User: What is the target, and where does the antibody sit on it?

Target: MVSSKREGKLYLKVMEVDDGTGIKTVIAICDAELLGKTFREGDKVLAINEEFFKGDLVDTDEVMPYLERAYTALIVGERAVSLALELGLIHPDAIFKISGIPYAQIVRM

Starting Fv: VH: QVQLVQSGAEVKKPGASVKVSCKAFGYDFTFFIMHWVRQAPGQGLEWVGWINPLLLTTNYAQKFQGRVTMTRDTSISTAYMELSRLRSDDTAVYYCARSLNFSVPGAIWGQGTMVTVSS VL: DIQMTQSPSSVSASVGDRVTIACRASESIGKNLNWYQQRPGKAPQLLIYAASKLQSGVPSRFSGSGSGTDFTLTINSLQPEDFATYYCQQYSYFPSTFGGGTKLEIK

Advisor: The target is a DUF424 domain-containing protein from Thermoprotei. The modelled site is a largely hydrophobic surface of strands, bordered by helical F52 and F53 and a loop carrying D19. Antibody residues take H: for heavy or L: for light, unprefixed residues are the target's, and numbering is sequential along each chain. Every structure and effect on binding here comes from computation rather than experiment.

User: What is the expected outcome of H:L55→M with L:K53→F?

Advisor: Probably unchanged binding, by prediction, so the start remains the working design. In CDR-H2, methionine keeps leucine's contacts with L46 and Y103 and its backbone hydrogen bond to A47, trading F53 for L74. One flexible hydrophobic side chain seems to stand in for another. L:K53 only grazes M109, and phenylalanine finds no lasting partner there.

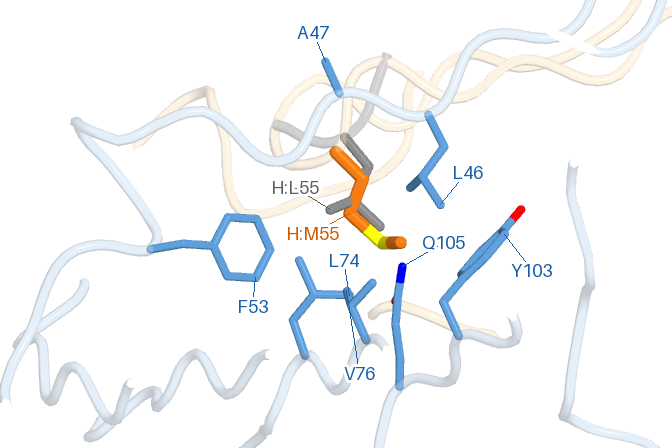
H:L55→M near L46, F53, L74 and Y103, with the old side chain gray, the new one orange and target residues blue. Only one of the repeated predictions is pictured each time, with dashes for its possible hydrogen bonds; some don't hold up in repeat predictions, and the text doesn't count them.

User: Does H:N101→P undermine what the working design does well?

Advisor: No, it is predicted to keep pace, and is not adopted. This CDR-H3 residue swaps faint contacts with V107 and M109 for equally faint ones with D19 and T72. H:V104 and L:Y49 pick up M109, without net benefit.

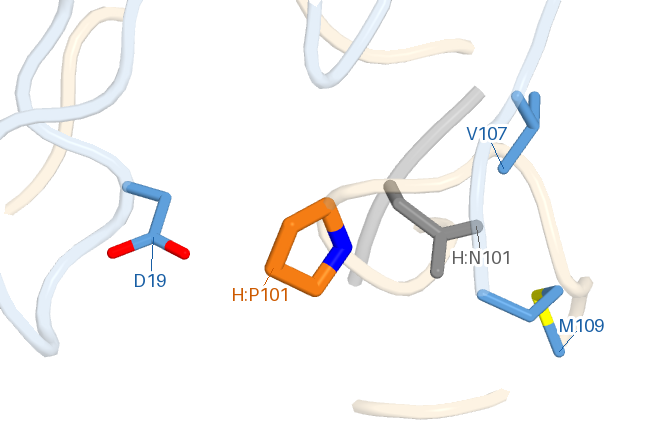
H:N101→P with D19, V107 and M109.

User: Does H:Y27→A give the target a stronger partner?

Advisor: No, an equivalent one in the prediction, so the working design stays. Removing this CDR-H1 ring loses its contact with D19, the pose shifts, and H:D28 loses its hydrogen bonds to D18. New contacts may compensate: H:L100 reaches D19, while H:W50 and H:N59 meet F96.

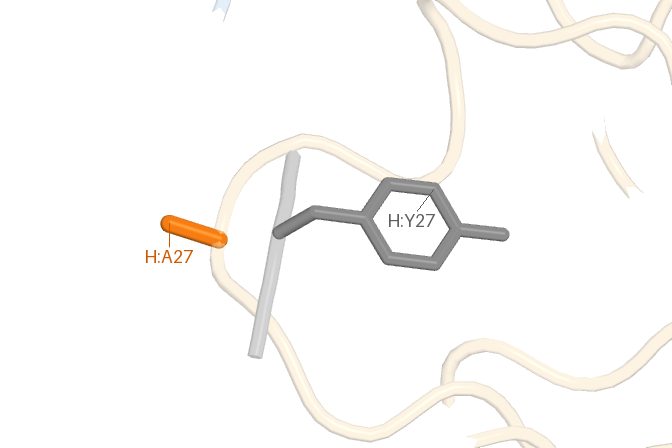
H:Y27→A, with the old binder laid onto the new pose.

User: Classify the effect of H:T30→V with L:Y49→F: is binding increased, decreased or unchanged?

Advisor: Greatly increased, by prediction, and both mutations enter the working design. Valine lies against F52 as threonine does, but offers the ring a methyl in place of a hydroxyl. Framework L:F49 settles against M109, where tyrosine has no steady contact, and H:L54 gains F53. Shedding hydroxyls beside nonpolar residues plausibly makes burial cheaper, though neither mutation can be credited alone.

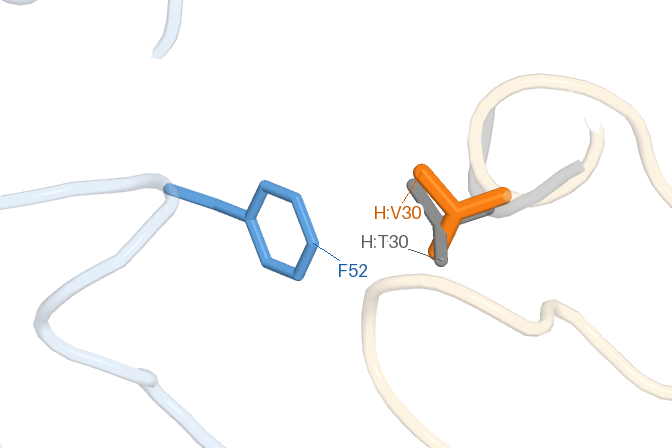
H:T30→V beside F52.

User: What should I expect from H:F32→H with H:N101→V?

Advisor: Much diminished binding is expected, so neither is kept. In the working design, H:F32 rests against V17 and D19, and H:N101 against V107. The variant cannot be placed reliably, leaving its contacts unknown. The more polar histidine may suit V17 poorly, or branched valine may strain CDR-H3.

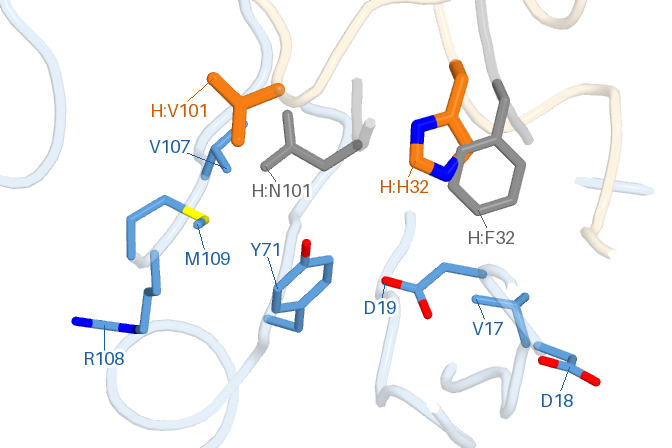
H:F32→H and H:N101→V with V17, D19, V107 and M109.

User: Do H:F32→V and H:F102→Y undermine the working design?

Advisor: Yes, predicted binding falls, and both are dropped. Valine seems too short to reach V17 and D19, and loses both. In CDR-H3, H:F102 contacts T72, L74 and Q105, whereas tyrosine meets V107 instead, perhaps because its hydroxyl fits the original spot badly. Either loss could matter.

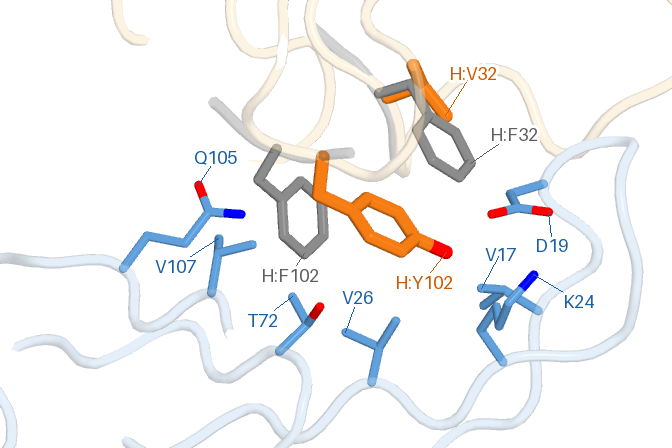
H:F32→V and H:F102→Y with V17, D19, T72, Q105 and V107.

User: Would H:D28→T with H:L56→V make a stronger partner?

Advisor: No, a weaker one is expected, and the working design stands. Threonine preserves the hydrogen bonds to the D18 backbone but loses aspartate's close fit against V17 and D18. H:L56 leans on A47, while the shorter valine merely brushes V45 and A47. Looser packing at both strands is a plausible cause.

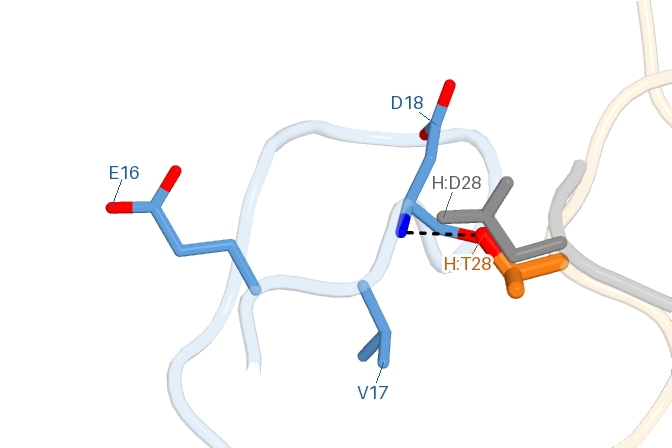
H:D28→T alongside E16, V17 and D18.

User: How would you classify binding after H:F32→V with L:A50→Y?

Advisor: Decreased in the model, so the pair is set aside. Valine again gives up V17 and D19, and H:L55 loses Y103. The CDR-L2 tyrosine reaches M109, which alanine does not, and H:S103 gains V107, but these fail to compensate. The recurring decline suggests that the H:F32 ring matters, although these steps all include a second mutation.

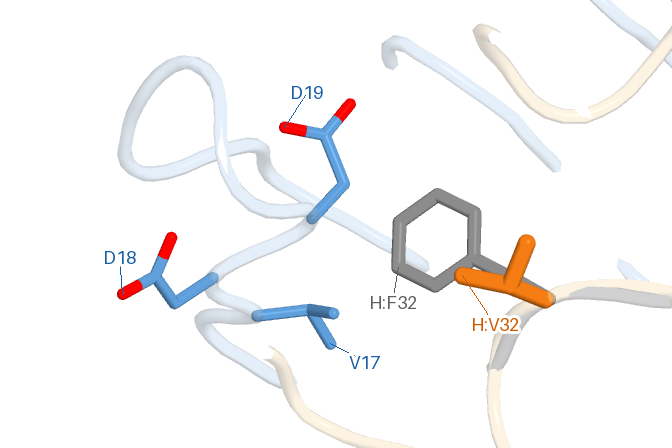
H:F32→V near V17, D18 and D19.

User: What is the expected outcome of H:L56→G with H:F102→P?

Advisor: Predicted binding is far weaker, and neither carries forward. The mutations remove the side chains that meet A47 on one side and T72, L74 and Q105 on the other. No dependable pose emerges to show what replaces them. Glycine loosens a backbone and proline restricts it, so either loop might change shape.

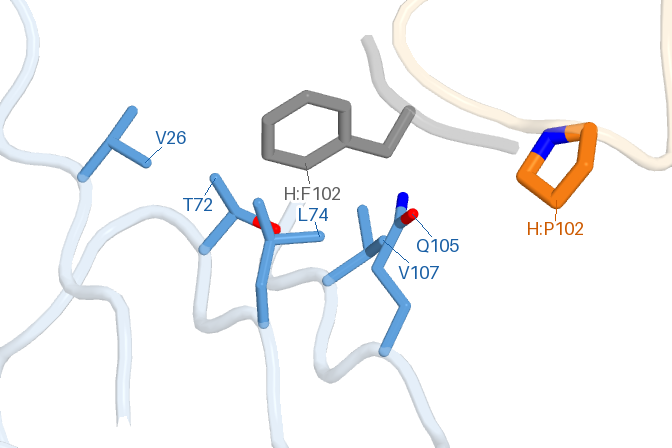
H:F102→P laid onto the earlier design's pose, with V26, T72, L74, Q105 and V107.

User: Does H:Y27→S with H:V104→I undercut the working design?

Advisor: No, computed binding holds level, and the working design is retained. Serine loses tyrosine's contact with D19, and H:D28 lets go of D18. H:L100 may offset this by meeting K24 and Y71 and forming a backbone hydrogen bond to Q105. Neither valine nor isoleucine at H:104 steadily engages the target.

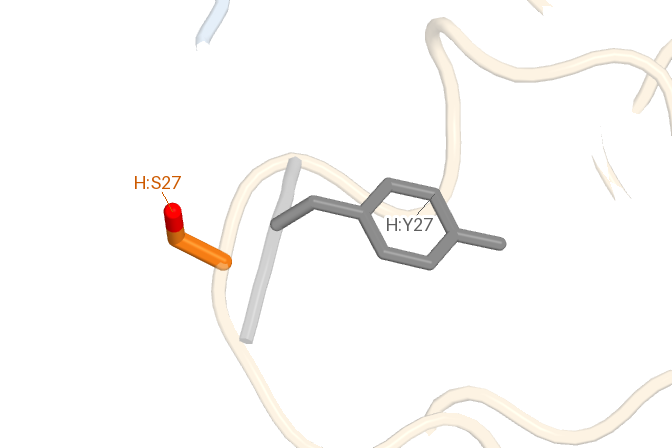
H:Y27→S, with the old binder superimposed on the new pose.

User: Does the target get a stronger partner from H:D28→T with H:F102→G?

Advisor: No, the prediction is a weaker one, so both are discarded. Threonine retains V17 and the hydrogen bonds to D18. Glycine, lacking a side chain, only skims Q105 and V107, where phenylalanine covers T72, L74 and Q105. That vacancy may be costly, but threonine also appears in another variant predicted to be weaker and could share the blame.

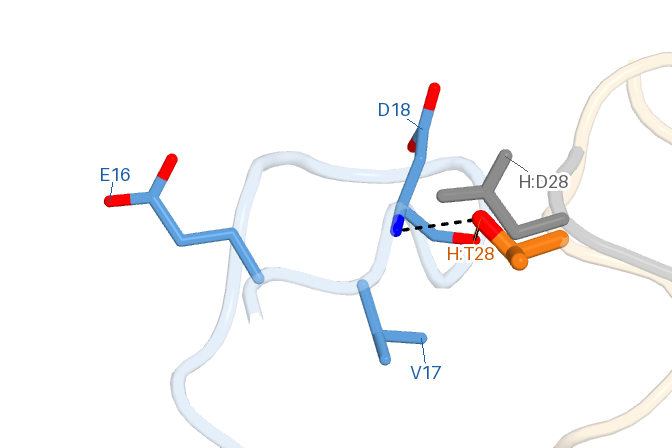
H:D28→T next to E16, V17 and D18.

User: Classify the effect of H:Y27→L.

Advisor: Predicted binding is sharply decreased, and tyrosine stays. Leucine leaves D19 and hardly reaches D18. The pose shifts, H:V2 loses G20, and H:D28 loses its hydrogen bonds to D18, while H:L100 gains D19, K24 and V26. Alanine and serine lose those same bonds without penalty, so the contacts do not explain the size of this drop.

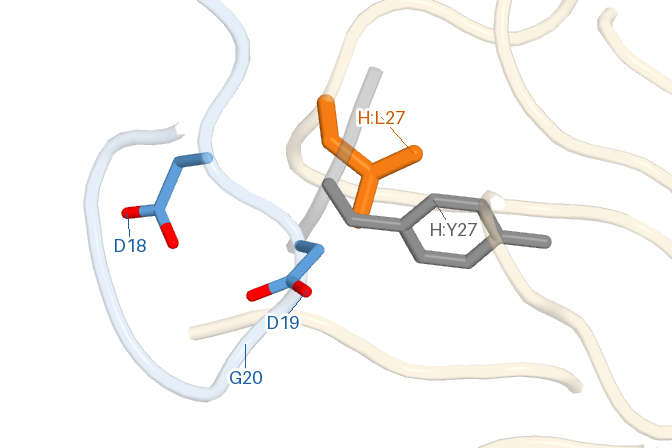
H:Y27→L with D18, D19 and G20.

User: What outcome is expected for H:T57→V?

Advisor: Binding is expected to be about the same, so threonine remains. The similarly shaped valine keeps this CDR-H2 position against L46 and Y103 and adds I98, while H:L55 loses Y103. The hydroxyl appears dispensable, and the gain and loss may cancel.

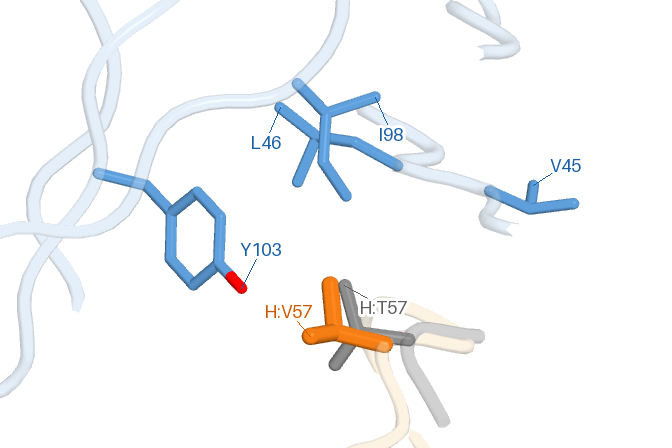
H:T57→V among V45, L46, I98 and Y103.

User: Does H:R98→Y undermine the working design's hold?

Advisor: Yes, modelled binding weakens, and arginine is kept. Both residues hydrogen-bond to the D19 backbone from the base of CDR-H3, and the variant even adds contacts from H:L100 to T21 and H:S103 to V107. Contacts alone therefore give no explanation. Arginine's positive charge may be useful near acidic D18 and D19.

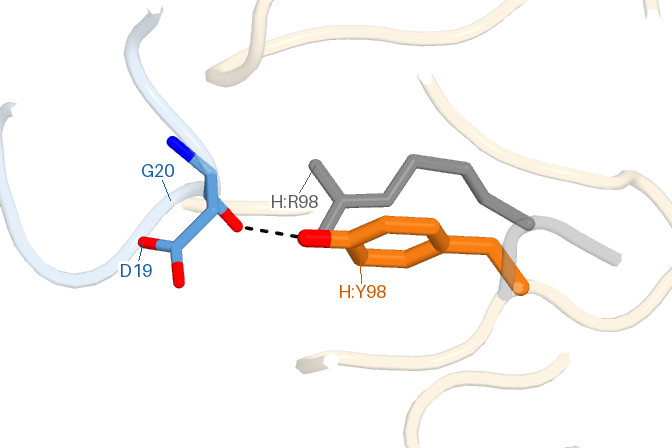
H:R98→Y beside D19 and G20.

User: Do H:I33→D and L:F94→L make a stronger partner?

Advisor: Yes, a stronger one is predicted, and both join the working design. Neither original residue has a steady target contact. Leucine in CDR-L3 now nestles against F96, and aspartate in CDR-H1 lightly touches Q105, although H:L55 loses Y103. The new hydrophobic contact may help, as may a polar neighbour for Q105, but this step cannot separate them.

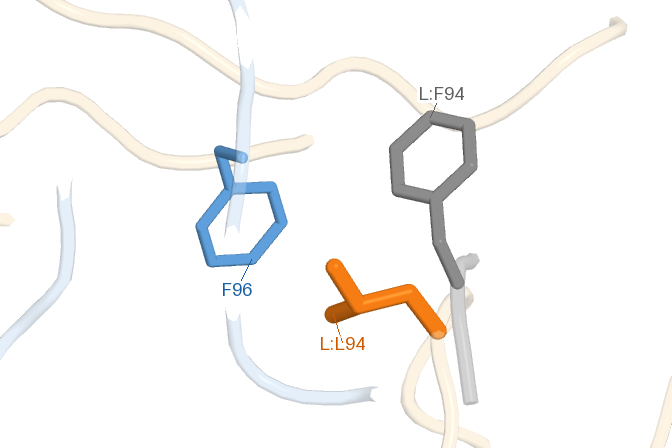
L:F94→L beside the target's F96.

User: Is binding increased, decreased or unchanged by H:D33→N with H:L55→I?

Advisor: Decreased, as computed, so neither is taken up. Asparagine keeps the slight contact with Q105 but removes the charge. Isoleucine retains L46, F53 and the backbone bond to A47, and adds L74 and Y103, while H:L54 loses L74. Its branching may crowd that neighbour, or the lost charge may matter; the contacts leave this open.

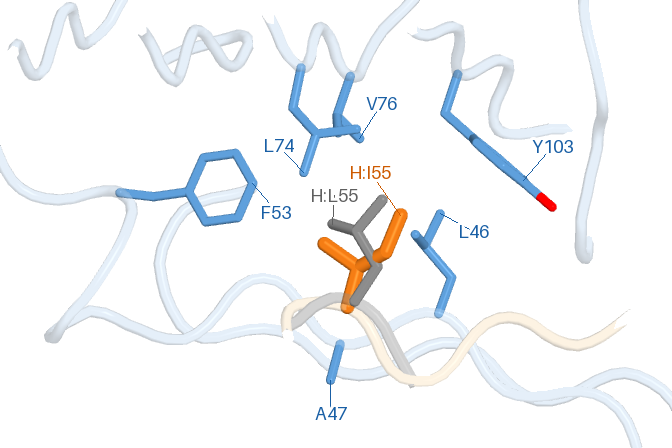
H:L55→I among L46, A47, F53, L74 and Y103.

User: What is the expected outcome of H:F102→P alone?

Advisor: Improved binding is predicted, and proline enters the working design. Phenylalanine by now lies against V26 and T72, whereas proline fits against T72, Q105 and V107. Its compact ring may steady the loop while still covering the strands. This casts suspicion on H:L56→G in the earlier pairing, although H:33 and L:94 have also changed since.

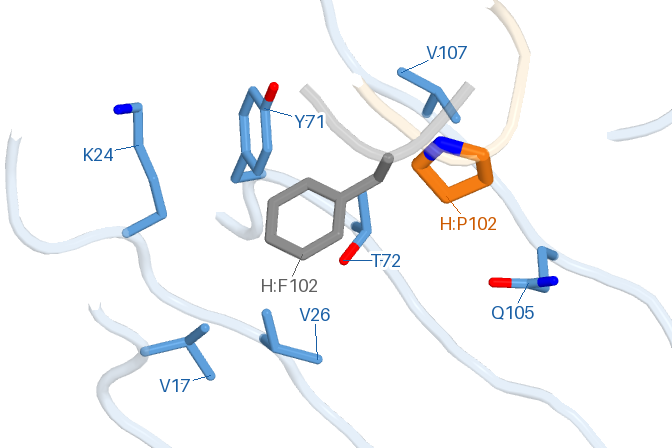
H:F102→P with V26, T72, Q105 and V107.

User: Which design comes out best overall?

Advisor: The one carrying H:T30→V, H:I33→D, H:F102→P, L:Y49→F and L:F94→L. It is predicted to bind far better than the start, with a confidently modelled interface.

Final Fv: VH: QVQLVQSGAEVKKPGASVKVSCKAFGYDFVFFDMHWVRQAPGQGLEWVGWINPLLLTTNYAQKFQGRVTMTRDTSISTAYMELSRLRSDDTAVYYCARSLNPSVPGAIWGQGTMVTVSS VL: DIQMTQSPSSVSASVGDRVTIACRASESIGKNLNWYQQRPGKAPQLLIFAASKLQSGVPSRFSGSGSGTDFTLTINSLQPEDFATYYCQQYSYLPSTFGGGTKLEIK

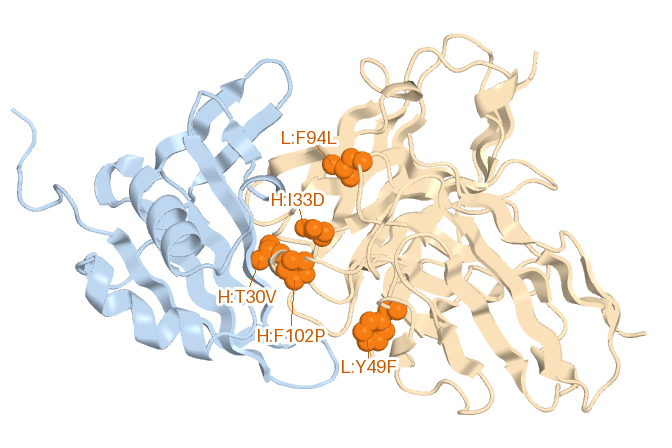
The final complex, with the target pale blue, the binder pale orange and side chains that differ from the start as orange spheres.

User: What does this target want from a binder?

Advisor: The predictions favor a hydrophobic centre supplied mainly by the heavy chain. H:V30 and H:F31 cover F52, H:F31 and H:F32 meet V17, and leucines at H:54 to H:56 spread over F53, L74 and the V45 to A47 strand. H:57 accepts threonine or valine, and compact proline suits H:102. Polar anchors flank this centre: H:D28 bonds to the backbone of D18, H:R98 to that of D19, and the H:L55 backbone to that of A47. Nonpolar H:V30 with L:F49, and acidic H:D33 with aliphatic L:L94, are supported only as pairs.

The predictions disfavor leucine at H:27, although small residues are tolerated there, and tyrosine in place of H:R98. Paired mutations also caution against replacing H:F32 or H:D28, shortening H:L56, putting glycine or tyrosine at H:102, or combining H:N33 with H:I55.